Interviewer: The target is an FeS cluster biogenesis domain-containing protein: MKYLIDAIMDIAKENPDGFTIELSTLLKVEKGFSIAYKETQNCFGVDGLEIVIEHAKRHGNVVGGWLNEDNNLFYFDSVKILEDEREAIRLGIENEQIAIFDLTNLRLIKL

The starting minibinder is: SEEARRLGRPVRALFAEMKSLGLEEYIDDLHEYVVKALRIKSITAEELEREHREFREAVGSIAPEDLLEAAEEVFRGLIRYIQ

Structure prediction before any mutation:
């Protein structure tokens, strides 16, 4: 676990505007729709990342992150990647998200 | 890179098969080597060769041949990538 936390924290430092990575390889996910799970809302810093990694391993195996410039904390999300937009929208609503992200076109889809 | 991206599916398939066969206890170690090779770039070809041999010794008597072949493909790909 420590190697994974250290690697993802380094990715976070290099990508304050945001990132989406698949846990098996830590490679960027560049296509599909990213939907955050509600169970990992408000997870930030190293402690939050530990929670997100454990959740992601049991669910979508993908982690997102972004710097909240209002409080200067780095937030992390456990996410699911889907290829079908209709199913992605449904899952986003199910997870009470105000938006989902279209990684292919780099667009936010408000729900 | 494109070469690293091509390893994503083989790695995920290997881990999924290991999980289905009850070999989850070996996944964390392999995962560390994959990350060190693809992202951190802190592991050598010699170290990857050693870890591949240790993996085969640990599971070779109980793992099906297709798992051992999938693992070999992953390790060969990682070694090629870091060189």
């Amino acid at each position: 676990m420590k190697y994974l936390i250290d690697a993802i924290m380094d990715i976070a430092k290099e990508n304050p505007d945001g990132f989406t990575i698949e846990l098996s390889t830590l490679l960027k996910v560049e296509k599909g729709f990213s939907i955050a799970y509600k169970e990992t809302q408000n997870c930030f810093g190293v402690d939050g990342l530990e929670i997100v990694i454990e959740h992601a391993k049991r669910h979508g195996n993908v982690v997102g992150g972004w710097l909240n410039e209002d409080n200067n904390l780095f937030y992390f999300d456990s996410v699911k990647i889907l290829e079908d937009e209709r199913e992605a929208i449904r899952l986003g609503i199910e997870n009470e998200q105000i938006a989902i992200f279209d990684l292919t076109n780099l667009r936010l889809i408000k729900l | 890179s494109e070469e690293a991206r091509r390893l994503g599916r083989p790695v995920r398939a290997l881990f999924a098969e290991m999980k289905s066969l009850g070999l989850e206890e070996y996944i964390d170690d392999l995962h560390e080597y994959v990350v060190k090779a693809l992202r951190i770039k802190s592991i050598t070809a010699e170290e990857l060769e050693r870890e591949h041999r240790e993996f085969r010794e640990a599971v070779g008597s109980i793992a099906p041949e297709d798992l051992l072949e999938a693992a070999e493909e992953v390790f060969r790909g990682l070694i090629r990538y870091i060189q």

Designer: All structures here are computer models, and the effects on binding are predicted from them rather than measured.

Interviewer: What does V35W do to the binder?

Designer: It is expected to hurt binding. In the binder's second helix, V35 rests against target Y3 and L26. With tryptophan there is no reliable binding arrangement, perhaps because its rings need more room than the site offers.

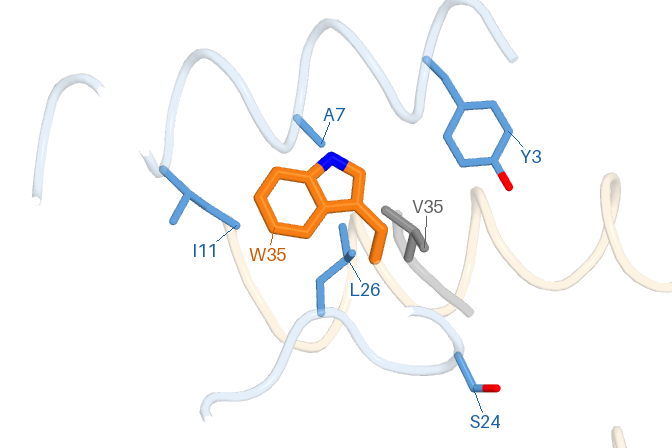
V35W near target Y3, A7, I11, S24 and L26, with the old side chain gray, the new one orange and target residues blue. Only one of the repeated predictions is pictured each time, with dashes for its possible hydrogen bonds; the discussion ignores those that don't recur across predictions.

Interviewer: What about E32L?

Designer: Predicted binding is essentially unchanged, so E32 stays. Leucine lies against target Y3 just as glutamate does, suggesting that this second-helix contact needs no charge. Elsewhere, binder I40 loses touch with target A7.

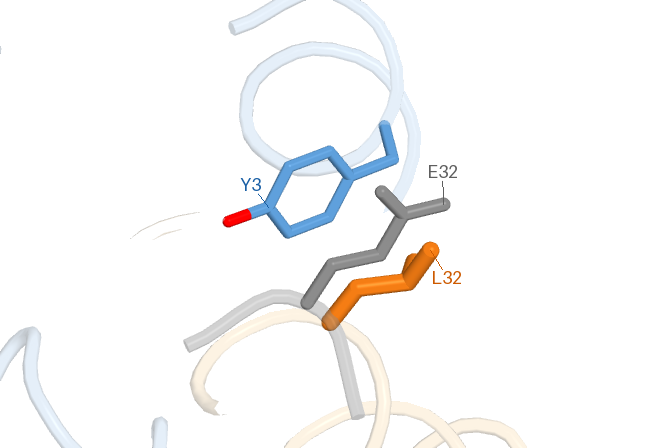
E32L beside target Y3.

Interviewer: And E32D at the same position?

Designer: That is predicted to impair binding, and the binder's placement becomes uncertain. Aspartate keeps the charge but is a carbon shorter. Since leucine is tolerated, target Y3 probably needs enough hydrocarbon surface to lean on.

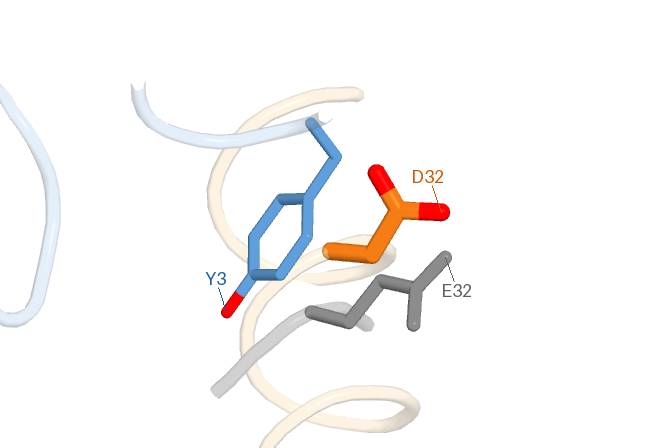
E32D beside target Y3.

Interviewer: How does V34A fare?

Designer: Binding is expected to suffer. V34, on the second helix, meets target T25, whereas the alanine variant has no dependable fit. Trimming valine's methyl groups may weaken that contact or the packing around it.

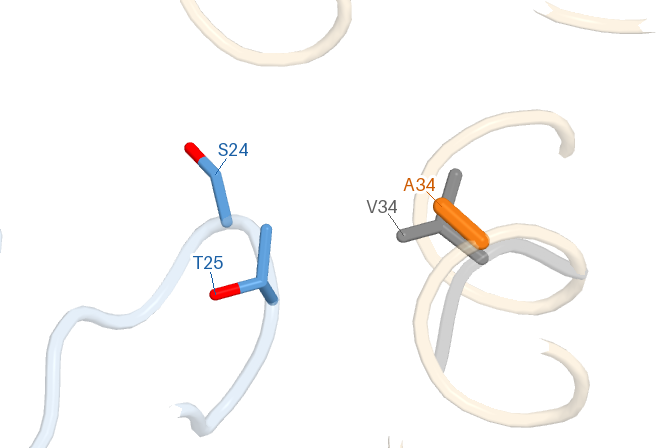
V34A with target S24 and T25.

Interviewer: What happens with H31Y?

Designer: It is predicted to impair binding. From the second helix, H31 hydrogen-bonds to target Y3 and the backbone of L23 and S24, while nestling against L4 and S24. Tyrosine leaves the complex unresolved, plausibly because it cannot reproduce the bonding geometry of histidine's compact ring.

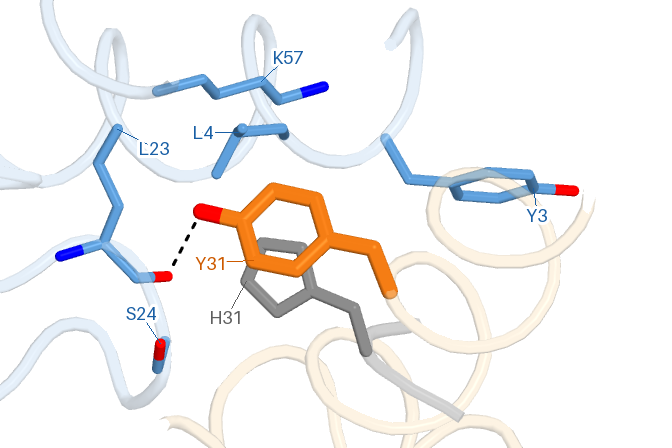
H31Y among target Y3, L4, L23, S24 and K57.

Interviewer: Back at position 35, what about V35R?

Designer: Arginine is expected to hurt. Valine's contacts with target Y3 and L26 give way to an uncertain arrangement. Taken with tryptophan, this suggests that the largely nonpolar site takes big side chains poorly.

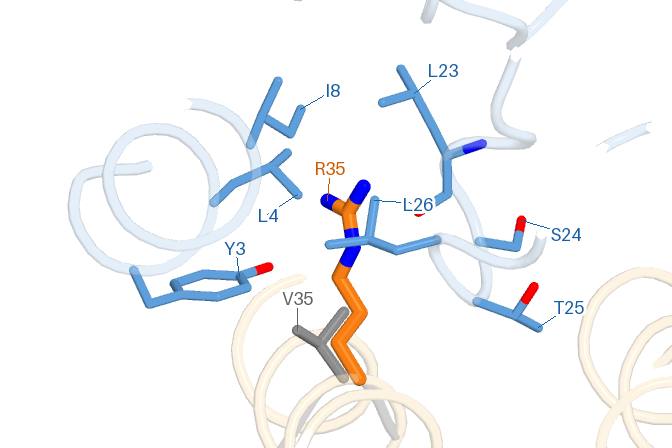
V35R overlaid on the earlier design's pose, near target Y3, L4, S24 and L26.

Interviewer: What does F15R do?

Designer: The change is predicted to impair binding. F15, in the first helix, lies against target S24, and the arginine variant cannot be placed reliably. A flexible, charged chain may be a poor substitute for that flat ring.

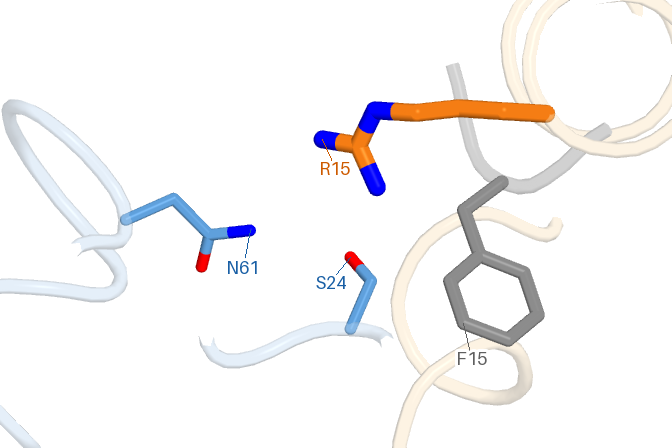
F15R overlaid on the earlier design's pose, with target S24 and N61.

Interviewer: And V34N?

Designer: It is expected to hurt. No clear interface emerges once asparagine replaces the valine touching target T25. Alanine is smaller and asparagine more polar, so both results may reflect a loss of nonpolar bulk.

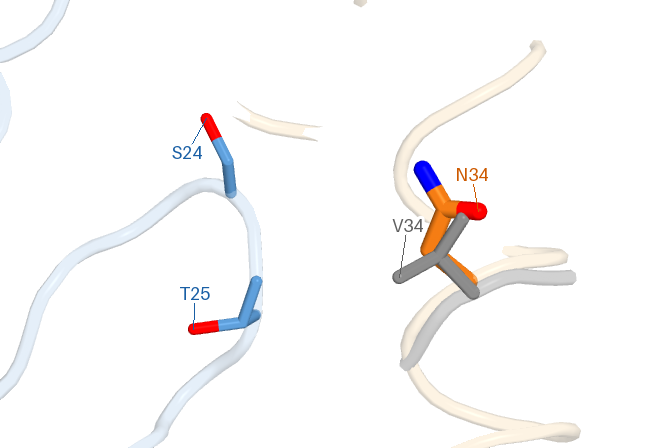
V34N with target S24 and T25.

Interviewer: How about R5I+V35R together?

Designer: The pair is predicted to impair binding, so the starting sequence remains the working design. It removes the salt bridge from first-helix R5 to target E30 and the valine against target Y3 and L26, leaving no trustworthy arrangement. V35R is unfavorable alone, so I cannot judge R5I.

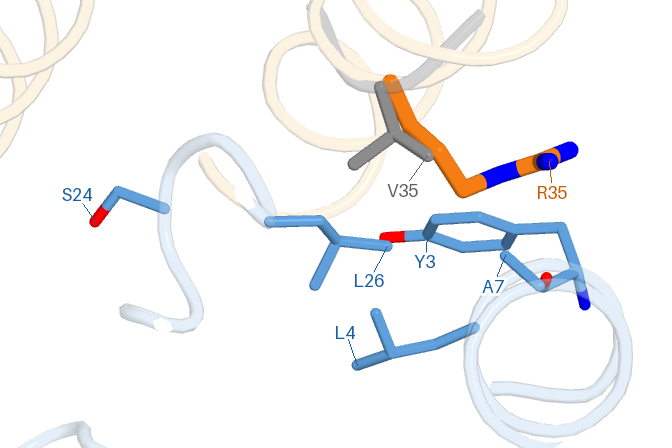
V35R from R5I+V35R, overlaid on the earlier design's pose near target Y3, L4, A7, S24 and L26.

Interviewer: What about R5E on its own?

Designer: It is predicted to improve binding, and this variant becomes the working design. The salt bridge to target E30 is replaced by two neighboring negative charges, and binder V34 loses contact with target T25. Both would ordinarily be drawbacks, so the contacts do not explain the gain.

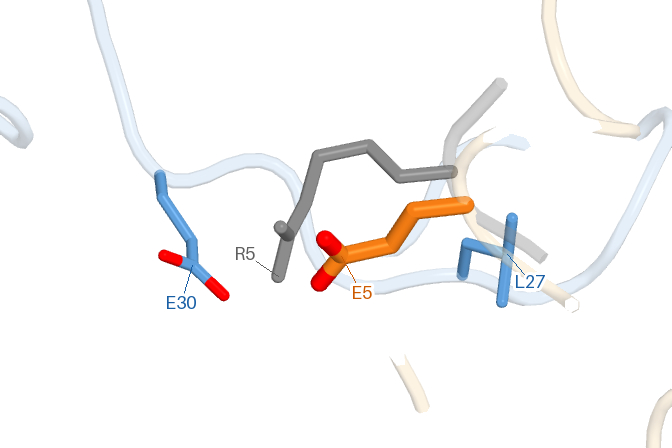
R5E near target L27 and E30.

Interviewer: What does I43V do?

Designer: It makes little difference to predicted binding and is not adopted. Neither side chain at this loop position touches the target consistently. Binder V34 regains target T25, while binder R12 loses a salt bridge to target E22.

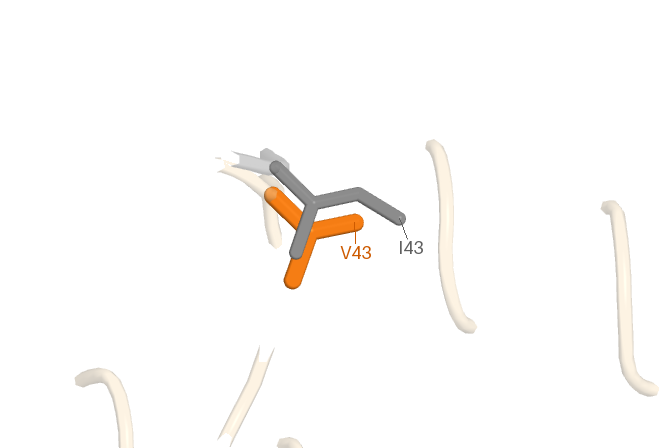
I43V, with no target residue close enough to draw.

Interviewer: And D28L?

Designer: That is expected to hurt. D28, in the second helix, only grazes target Y3 and K57, yet leucine leaves the binder's position in doubt. Such faint contacts offer little explanation.

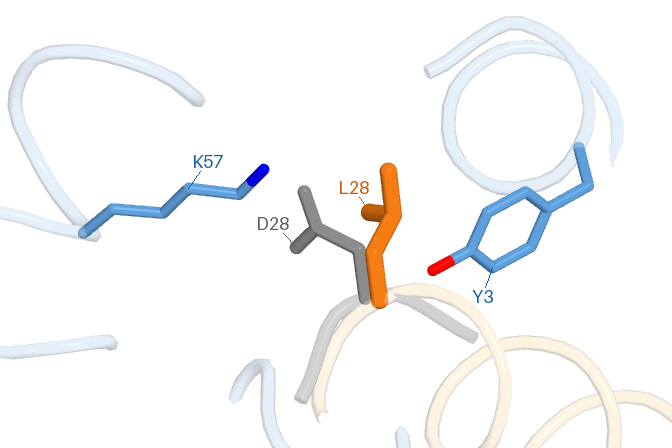
D28L near target Y3 and K57.

Interviewer: How does E32V+V35G fare?

Designer: It is predicted to impair binding severely. E32 and V35 both meet target Y3, V35 also meets L26, and without them no convincing complex appears. Glycine removes a side chain and tends to loosen helices, while valine has less reach than glutamate. Either or both could be responsible.

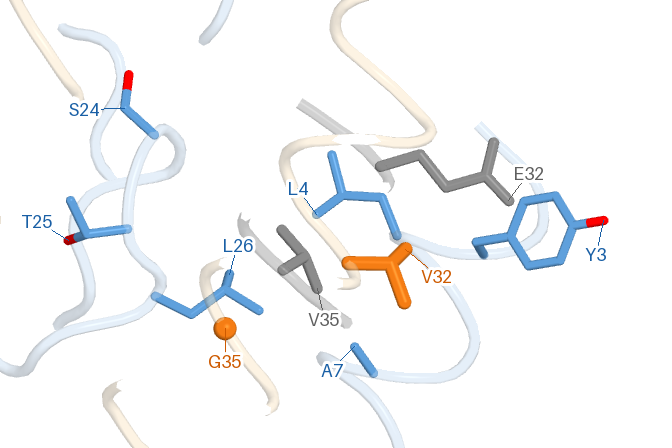
E32V+V35G with target Y3, L4, A7, S24, T25 and L26.

Interviewer: What about R39H+I43V?

Designer: This pair is expected to help, and both changes enter the working design. At the end of the second helix, R39 lies against target I11 and L26 and forms a salt bridge with E14. Histidine keeps the L26 contact and hydrogen-bonds to the target backbone at T25 and L26. Binder position 43 still has no steady partner, while binder R12 loses its bridge to target E22 and binder L38 leaves target T25. Since I43V alone is neutral, R39H probably drives the gain.

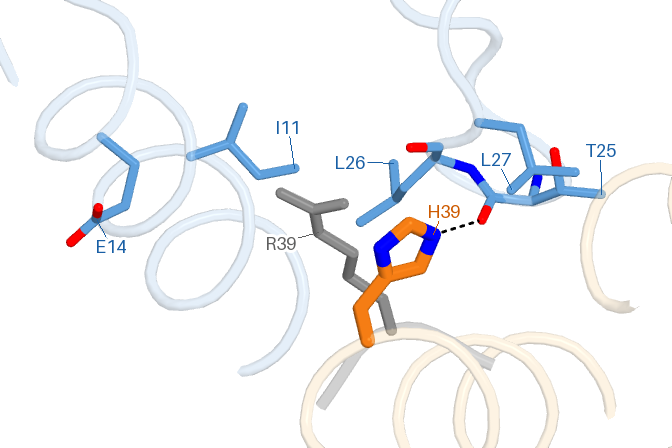
R39H among target I11, E14, T25, L26 and L27.

Interviewer: What happens with I40L?

Designer: Binding is predicted to improve, so the working design takes it. In this loop, isoleucine touches target A7, and leucine reaches both A7 and Y3, although binder H31 loses its bond to the target's S24 backbone. The added contact may matter, or the loop may simply sit better without isoleucine's branch close to the backbone.

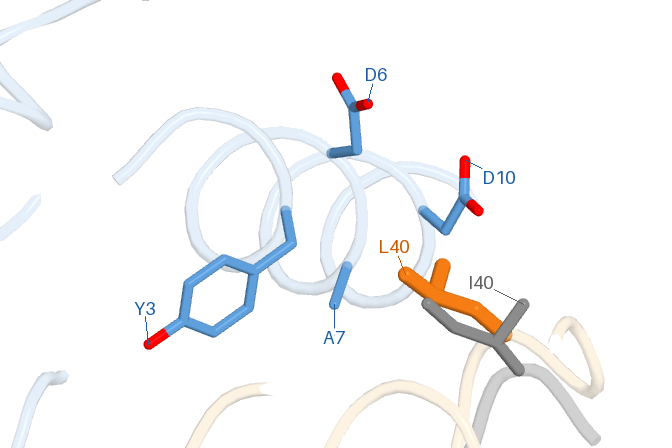
I40L near target Y3, D6, A7 and D10.

Interviewer: What does D28L do in this working design?

Designer: Here it is expected to leave binding about level, so D28 stays. Aspartate skims target Y3 and K57, leucine skims only Y3, and binder H31 gains packing against Y3. The same change is unfavorable in the earlier design, so its effect appears to depend on the surrounding sequence.

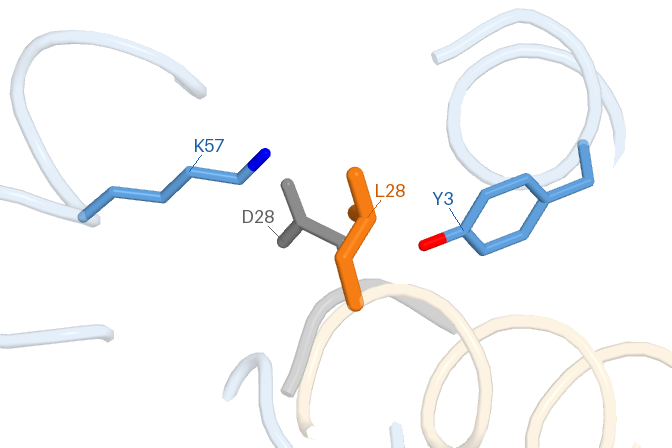
D28L with target Y3 and K57.

Interviewer: And L40D?

Designer: It is expected to help and joins the working design. Aspartate gives up leucine's contacts with target Y3 and A7 and makes no lasting ones itself. However, binder H31 recovers its bond to the target's S24 backbone, and binder L38 returns to target T25. Binder H39 gains target A7, losing its T25 backbone bond and L26 packing. With leucine and aspartate both favored over isoleucine, position 40 may act mainly through how its neighbors sit.

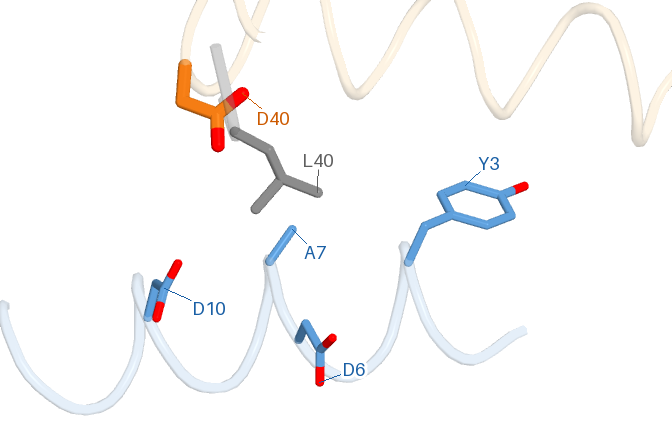
L40D near target Y3, D6, A7 and D10.

Interviewer: How about K36I?

Designer: The change is predicted to impair binding. On the second helix, lysine merely brushes target Y3, whereas isoleucine settles against it. Meanwhile, binder H39 leaves target A7 and I11 and regains its T25 backbone bond and L26 packing. That shift may cost more than the new contact supplies.

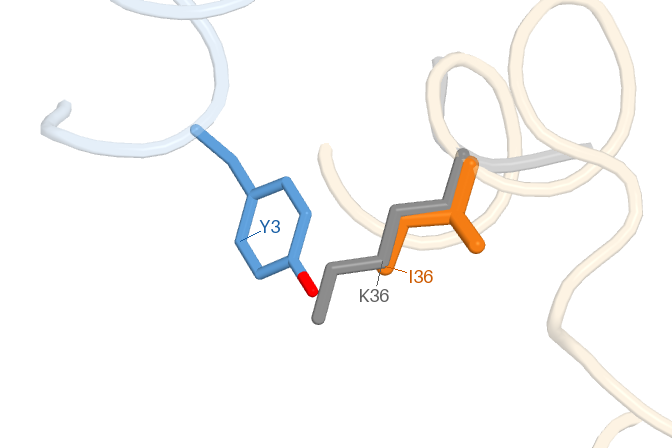
K36I beside target Y3.

Interviewer: What does L38Y do?

Designer: It is expected to hurt badly. Both side chains meet target T25 from the second helix. Binder A4 and L7 even gain target L27, binder V34 regains T25, and binder E5 is no longer close to target E30. These contacts do not account for the loss, though the larger ring might strain the fit.

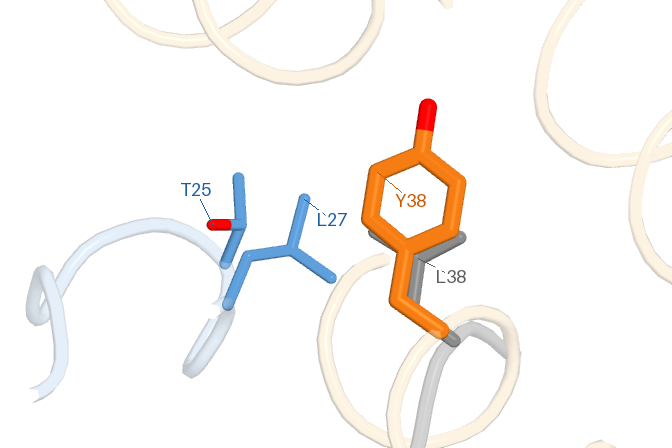
L38Y with target T25 and L27.

Interviewer: Which design comes out best overall?

Designer: The one carrying R5E+R39H+I40D+I43V. It is predicted to bind far better than the start, with a confidently modelled interface. Its sequence is: SEEAERLGRPVRALFAEMKSLGLEEYIDDLHEYVVKALHDKSVTAEELEREHREFREAVGSIAPEDLLEAAEEVFRGLIRYIQ

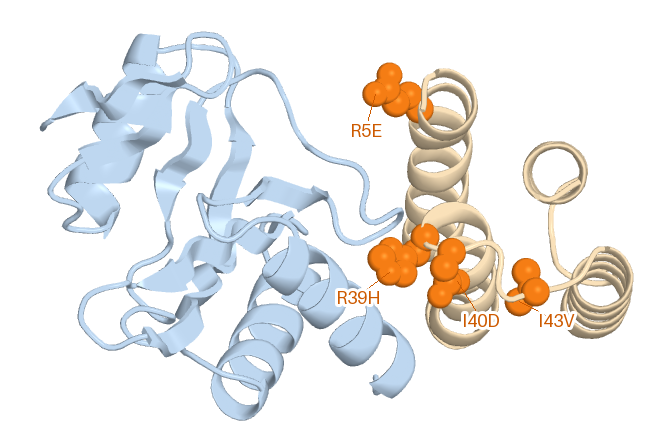
The final complex, with the target pale blue, the binder pale orange and side chains that differ from the start as orange spheres.

Interviewer: So what does this target want from a binder?

Designer: The predictions favor a helix fitted closely against target Y3 and the loop from L23 to L26. On the binder, that means histidine at 31 for hydrogen bonds, glutamate or leucine at 32, compact valine at 35 and leucine at 38. Histidine also appears favored at 39, where it ends up against target A7 and I11. Binder V11, R12 and F15 add packing from the first helix, and valine is preferred at 34 although its target contact comes and goes. Acidic residues are favored at binder 5 and 40, for reasons their own contacts do not reveal.

The predictions argue against large side chains at binder 35, tyrosine at 31 or 38, aspartate at 32, alanine or asparagine at 34, arginine at 15 and isoleucine at 36. Preserving the fit of the central residues appears to matter more than adding contacts around them.